The binder covers a broad patch of the putative phosphinothricin acetyltransferase YwnH, taking in the faces of two helices, the loops beside them and part of a β-sheet. The patch mixes exposed glutamates with hydrophobic side chains and accessible backbone. The binder is a nanobody (VHH), which meets it mainly through its three variable loops, CDR1 to CDR3.

Target sequence: MTLRLAEHRDLEAVVAIYNSTIASRMVTADTEPVTPEDRMEWFSGHTESRPLYVAEDENGNVAAWISFETFYGRPAYNKTAEVSIYIDEACRGKGVGSYLLQEALRIAPNLGIRSLMAFIFGHNKPSLKLFEKHGFAEWGLFPGIAEMDGKRYDLKILGRELS

Starting nanobody: QVQLQESGGGLVQPGGSLRLSCAASGRIFDNYVMSWFRQAPGKEREFVATAGKEPNRTFYADSVQGRFTVSRDNAKNTVYLQMNSLKPEDTAVYYCAIYVGYRPFSSYRYWGQGTQVTVSS

Folding the sequences together gives this model.
Amino acid sequence: MTLRLAEHRDLEAVVAIYNSTIASRMVTADTEPVTPEDRMEWFSGHTESRPLYVAEDENGNVAAWISFETFYGRPAYNKTAEVSIYIDEACRGKGVGSYLLQEALRIAPNLGIRSLMAFIFGHNKPSLKLFEKHGFAEWGLFPGIAEMDGKRYDLKILGRELS
Amino acid sequence: QVQLQESGGGLVQPGGSLRLSCAASGRIFDNYVMSWFRQAPGKEREFVATAGKEPNRTFYADSVQGRFTVSRDNAKNTVYLQMNSLKPEDTAVYYCAIYVGYRPFSSYRYWGQGTQVTVSS
């Protein structure tokens, strides 16, 4: 996989990858597909300091993405960011998650980030294990705050300090 | 408190051009998106164009692609909409908007007052 900054043309692929994760109820709190128009402003809000990356497979198809998001928006948090990693459901289980997280950890210090956080459902054990393997620890828990299909789920905050 | 002031609306003949501008003042965020929406009488407000802080972060509704160009002057916190090849169906009140998406659970949307664009012979 080859990582590059997202370009205008990638919006549809980014949305398609996001939507591919909805059915599992493991990754996102959205329970219905979103459209490219729903995400145009979110996509446009990424900058050099809080970038969006896409990962291309060997055929040049976008198969995953990494976003760095501004945390809370107050100046005291300027060195803190949330990272999100989305992998097309067809590409999961091939070491892609570990590769992307390693790349995020390599990139983040160059963006001026000291603290990197991820918000992961408590039932998403594979993602929790992946992040913990890469030095993330549980910094917080929101018990039962997500409800999908009549069931309640925890939201965990995993975090890591960067040198 | 963010205030948005649109200007540049008016009456124009089909095929003509107008340039809208929208200046933001008050509380200014470090990272924000400026967008244009429009609302014709009896219709829902619809997306027109958006501009992120960086030049390669622009998107357009299909109905205006190729005819409208959005741009920003970040030093003035001002967004512009250059509208060319105007059609009667472009007649609407045009609104400037700011969007800021913060994590984990915060986002903000601010609206301007609107400026009327009328395309008729």

All structures and binding effects here are computed, and none has been measured. Residues are numbered sequentially along each chain, without an antibody numbering scheme. Each mutant is built on and compared with the template, the best design up to that point.

## Mutant 1: F29D+V33A

F29D+V33A, both in CDR1, is predicted to make the nanobody bind more tightly. Position 29 has no steady contact before or after, and A33 rests against target E41 and S44 as valine did. Nearby, binder N31 gains a hydrogen bond to target T47 and binder Y99 reaches target W42, while binder R27 is no longer close to the like-charged target R74. Binder E54 loses its hold on target T47 and E48.

A smaller residue at 33 may let the loop settle against the helix, but the two mutations cannot be credited separately. This mutant becomes the template.

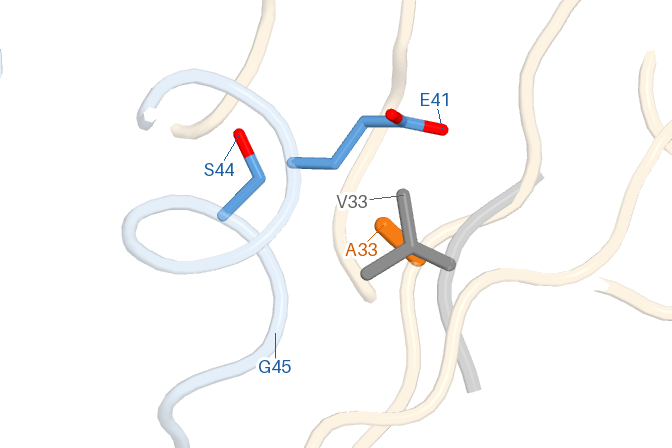
V33A beside target E41, S44 and G45, with the old side chain gray, the new one orange and target residues blue. Only one of the repeated predictions is pictured each time, with dashes for its possible hydrogen bonds; the text counts only contacts that most of the models share.

## Mutant 2: R27Q+F59V

The R27Q+F59V variant, modelled with the target, appears to be a far weaker binder. In CDR1, glutamine gives up the contact R27 made with target P75. In CDR2, F59 lay against target H8, L11, M40 and F43, a largely hydrophobic patch, and the shorter valine misses L11. The backbone hydrogen bond from binder T58 to target H8 also goes. Either mutation could be responsible, and neither is kept.

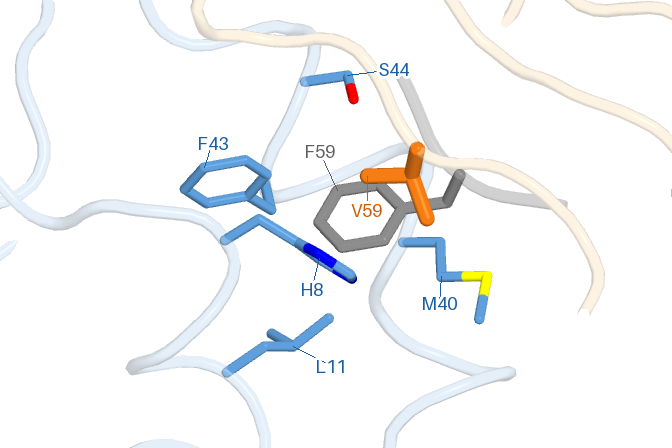
F59V with target H8, L11, M40, F43 and S44.

## Mutant 3: P104S

The P104S substitution in CDR3 is about neutral for predicted affinity. Proline sat against target F71 and F119, whereas serine only grazes target E82. Binder R103 loses its contact with target E69 and its backbone bond to Y72, but picks up F119, which may compensate. The template keeps proline.

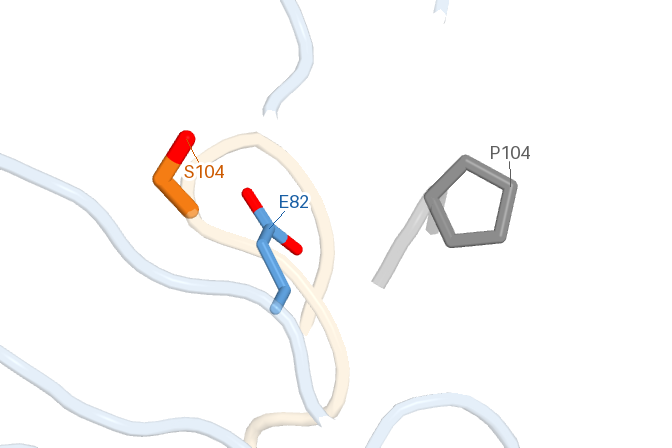
P104S near target E82, with the old binder laid onto the new pose.

## Mutant 4: F59L

With F59L in place, the target is predicted to be engaged about as well as by the template. Leucine keeps target H8, M40 and F43 and loses L11, while binder E54 regains a hydrogen bond to the backbone of target E48. A sizeable aliphatic side chain thus seems able to replace the ring, and losing L11 is not enough to explain mutant 2. F59 stays.

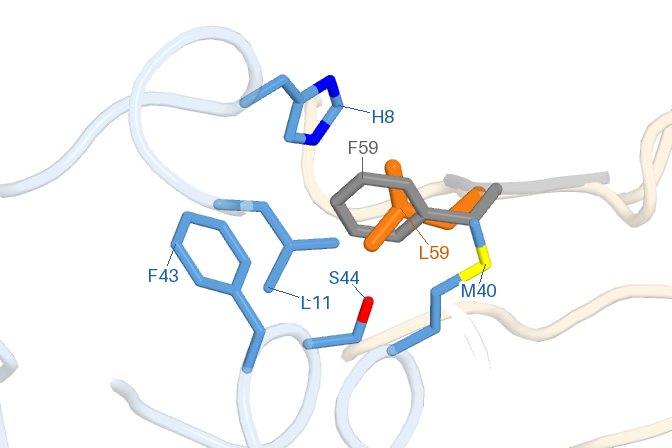
F59L with target H8, L11, M40, F43 and S44.

## Mutant 5: N31V

Once N31V is made, the predicted interaction is severely undermined. The CDR1 asparagine hydrogen-bonded to target T47 and lay against R50; with valine, no reliable binding pose emerges. This polar site probably needs a hydrogen-bonding side chain, which valine lacks. N31 is retained.

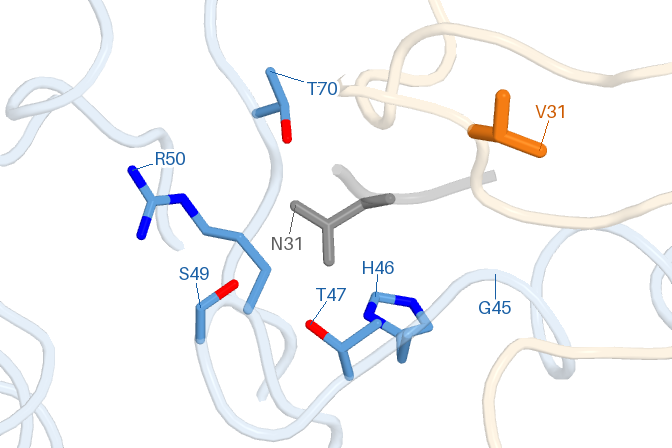
N31V laid onto the earlier design's pose, with target G45, H46, T47, S49, R50 and T70.

## Mutant 6: D29E

D29E leaves predicted binding much like the template's. Aspartate had no steady partner, and the longer glutamate reaches target T70 and hydrogen-bonds to it. The new bond brings no evident benefit, perhaps because it replaces one made to water, and the mutation is dropped.

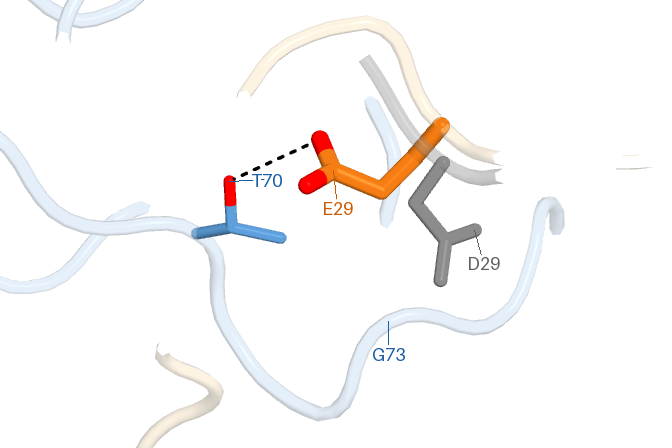
D29E with target T70 and G73.

## Mutant 7: R103Y

The modelled R103Y variant seems no different as a binder. Tyrosine gives up the salt bridge to target E82 and the contact with E69, and lies against E82 and F119 instead. The backbone hydrogen bonds from this CDR3 position to target T70 and Y72 survive. They may matter more than the charge, or the aromatic contact may offset its loss. R103 stays.

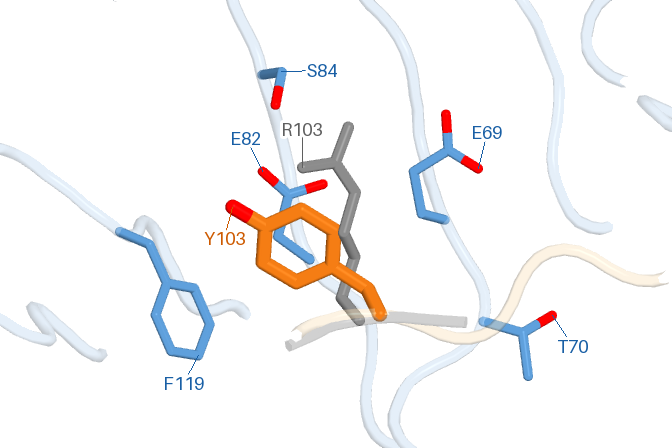
R103Y with target E69, T70, E82, S84 and F119.

## Mutant 8: G52S

The G52S substitution sharply reduces predicted affinity. The CDR2 glycine only brushed target S44, yet the serine variant has no dependable pose. There may be no room for a side chain here, or the loop may need a backbone shape that glycine permits. Glycine is kept.

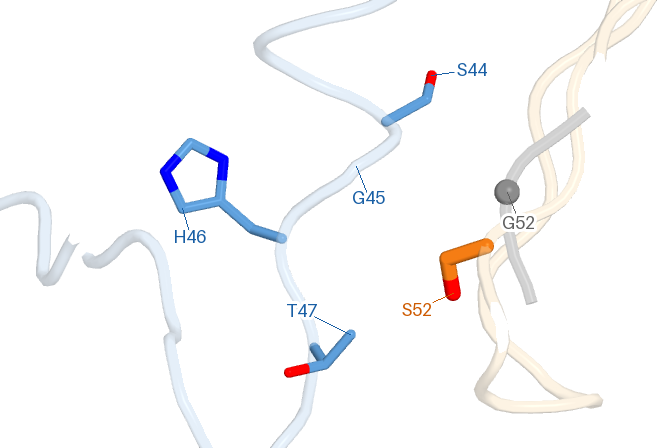
G52S with target S44, G45, H46 and T47.

## Mutant 9: D29T+F59D

With D29T+F59D in place, the target is expected to be engaged far worse, and the complex cannot be modelled with confidence. D29 had no steady contact to lose, whereas F59D brings a charge to the patch around target L11, M40 and F43. Burying a carboxylate there is the likelier cause, though neither mutation is tested alone. Both are discarded.

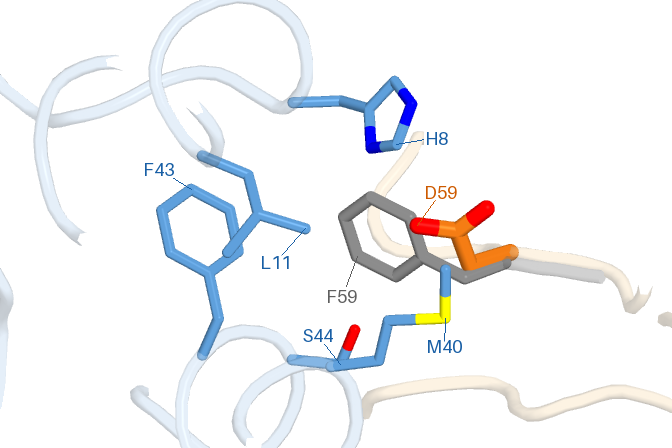
F59D with target H8, L11, M40, F43 and S44.

## Mutant 10: F59Q+R103Y

Once F59Q+R103Y is made, the computed interaction is greatly weakened. Y103 makes the same contacts as in mutant 7, where it was neutral, which points to F59Q. Glutamine hydrogen-bonds to target H8 and touches M40 but leaves L11 and F43, and binder R57 also comes off F43. A polar bond seems a poor exchange for covering this hydrophobic surface. The template is unchanged.

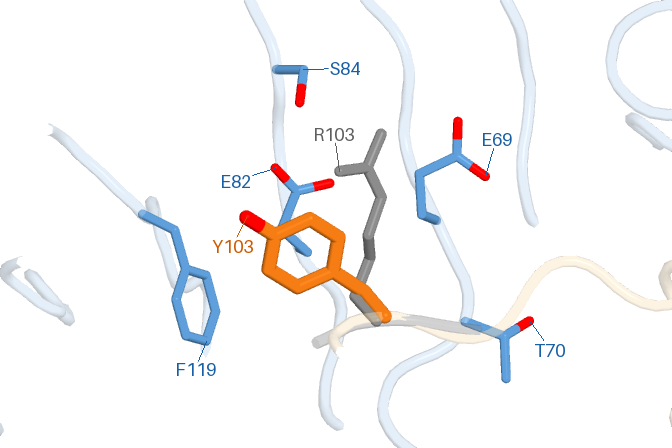
R103Y with target E69, T70, E82, S84 and F119.

## Mutant 11: N31Q+E54L

N31Q+E54L is predicted to tighten binding. Glutamine, a methylene longer than asparagine, trades the bond to target T47 for hydrogen bonds to H46, E69 and T70 while still lying against R50. Binder D30 now bonds to target T47 and S49. In CDR2, E54 sat near the like-charged target E48; leucine removes that repulsion and rests on T47 and E48.

Both changes make chemical sense, but their shares are unknown. The pair is carried forward as the new template.

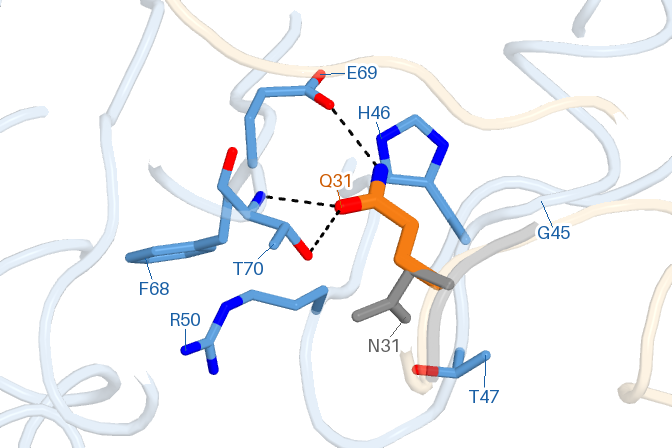
N31Q with target G45, H46, T47, R50, F68, E69 and T70.

## Mutant 12: D29A+Y99R

The D29A+Y99R variant looks a much weaker binder in the model, with no convincing pose. In this template D29 touches target G73, and Y99 in CDR3 lies on target E41 and W42. Arginine might seem a good partner for E41, but it removes the ring and adds a positive charge where binder R109 already pairs with that glutamate. D29A may also contribute, and neither is kept.

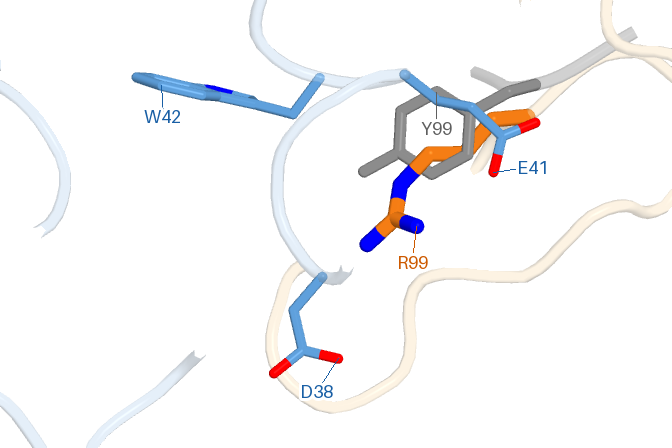
Y99R laid onto the earlier design's pose, with target D38, E41 and W42.

## Mutant 13: A33V+A51F

The A33V+A51F pair greatly lowers predicted affinity. The restored valine still meets target E41 and S44. In CDR2, A51 lightly touched target S44, and phenylalanine finds no steady partner. Binder D29 comes off target G73 and binder D30 off T47, suggesting that added bulk at one or both positions shifts CDR1. Both alanines stay.

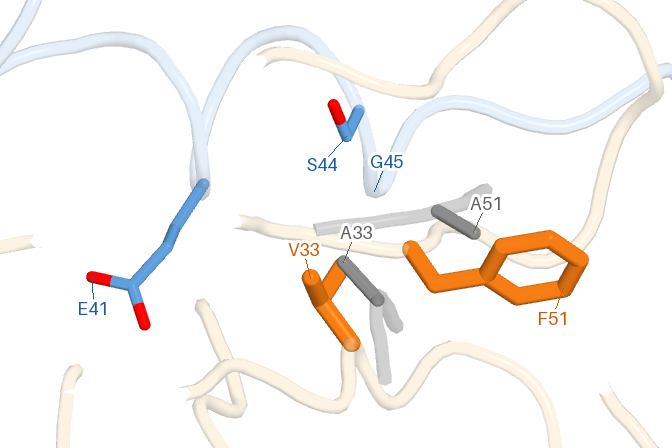
A33V and A51F with target E41, S44 and G45.

## Mutant 14: A51P+F105L

With A51P+F105L in place, predicted engagement is far worse than the template's. Proline skims target S44 as alanine did, and CDR3 position 105 has no steady contact with either side chain. The changes lie elsewhere: binder K53 and N56 gain backbone bonds to target S44 and H8, while binder Y32 loses its backbone bond to target G45 and binder Q31 leaves R50. Proline may reshape CDR2, but the contacts do not settle the cause. The pair is dropped.

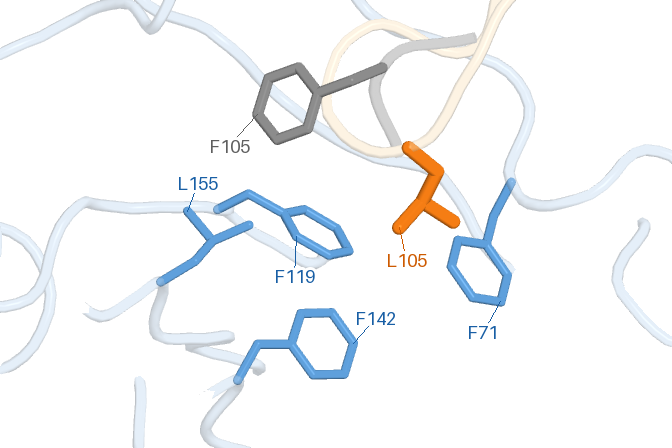
F105L with target F71, F119, F142 and L155.

## Mutant 15: S35H+L54S

Once S35H+L54S is made, the modelled interaction deteriorates so far that no pose can be trusted. Binder S35 hydrogen-bonded to target E41, and histidine may be too large for that spot. Serine at 54 would also offer less surface to target T47 and E48 than leucine did. The effects cannot be separated, and the template stands.

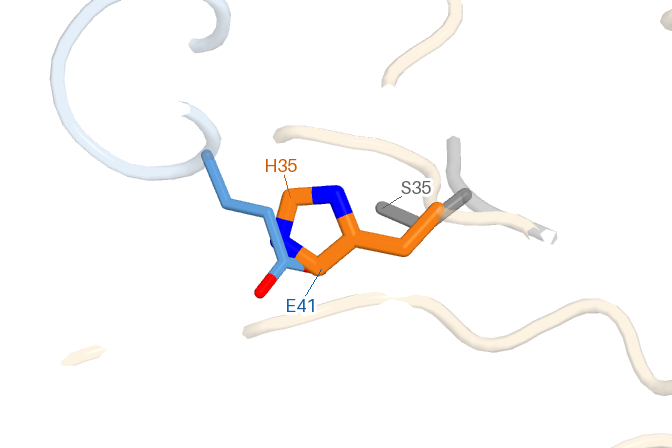
S35H laid onto the earlier design's pose, beside target E41.

## Mutant 16: R57Y

R57Y in CDR2 is predicted to bind the target more tightly. Tyrosine preserves arginine's hydrogen bond to the backbone of target A6, its contacts with F43 and S44, and its own backbone bond to S44. It also rests against A6, although binder L54 slips off target E48. The ring probably covers this partly hydrophobic site better while still supplying a hydrogen-bonding group. This mutant becomes the template.

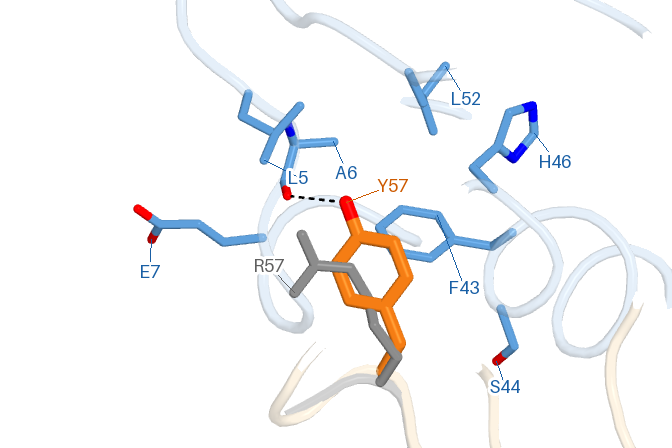
R57Y with target L5, A6, E7, F43, S44, H46 and L52.

## Mutant 17: A33F

The modelled A33F variant appears far weaker as a binder and has no credible pose. Alanine sat directly against target E41 and S44, where valine can also fit, so a phenyl ring probably exceeds the space. A33 is retained.

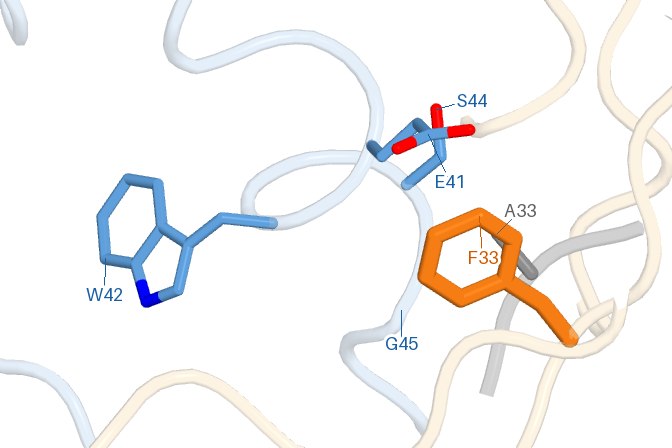
A33F with target E41, W42, S44 and G45.

## The resulting design

The best design overall is mutant 16, which carries F29D+N31Q+V33A+E54L+R57Y. It is predicted to bind far better than the starting nanobody, and its interface is modelled with confidence.

Final nanobody: QVQLQESGGGLVQPGGSLRLSCAASGRIDDQYAMSWFRQAPGKEREFVATAGKLPNYTFYADSVQGRFTVSRDNAKNTVYLQMNSLKPEDTAVYYCAIYVGYRPFSSYRYWGQGTQVTVSS

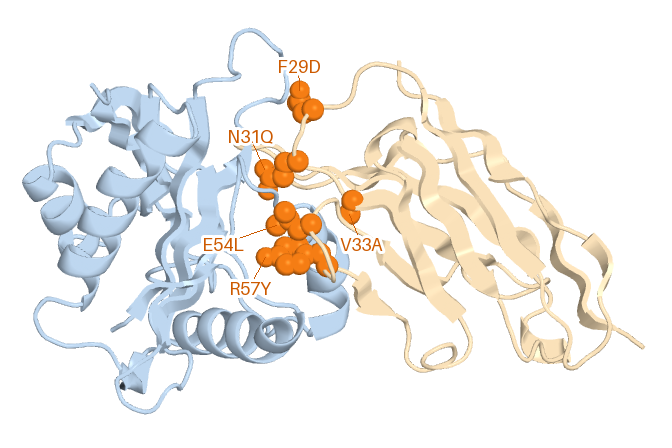
The whole final complex, with the target pale blue, the binder pale orange and side chains that differ from the start as orange spheres.

## What the target wants

The predictions favor hydrophobic cover for the target patch around M40 and F43: phenylalanine or leucine at binder position 59, with tyrosine at 57 reaching target A6. Close to target E41 and S44 they favor small binder residues, namely A33, S35, A51 and G52. The evidence is clearest at 33 and 52, where single mutations were made. Binder Y99 and R109 complete the contacts around target E41 and are best left in place.

At the polar site around target H46, E69 and T70, they favor a hydrogen-bonding amide at binder position 31. The best design pairs glutamine there with an uncharged leucine at 54, near target T47 and E48. CDR3 pairs its backbone with target T70 and Y72, and tolerates tyrosine at 103 or serine at 104.

The predictions argue against polar or charged residues at binder position 59, valine at 31, a ring at 33 and even a small side chain at 52. An extra hydrogen bond, as with D29E, is not by itself a reason to expect tighter binding.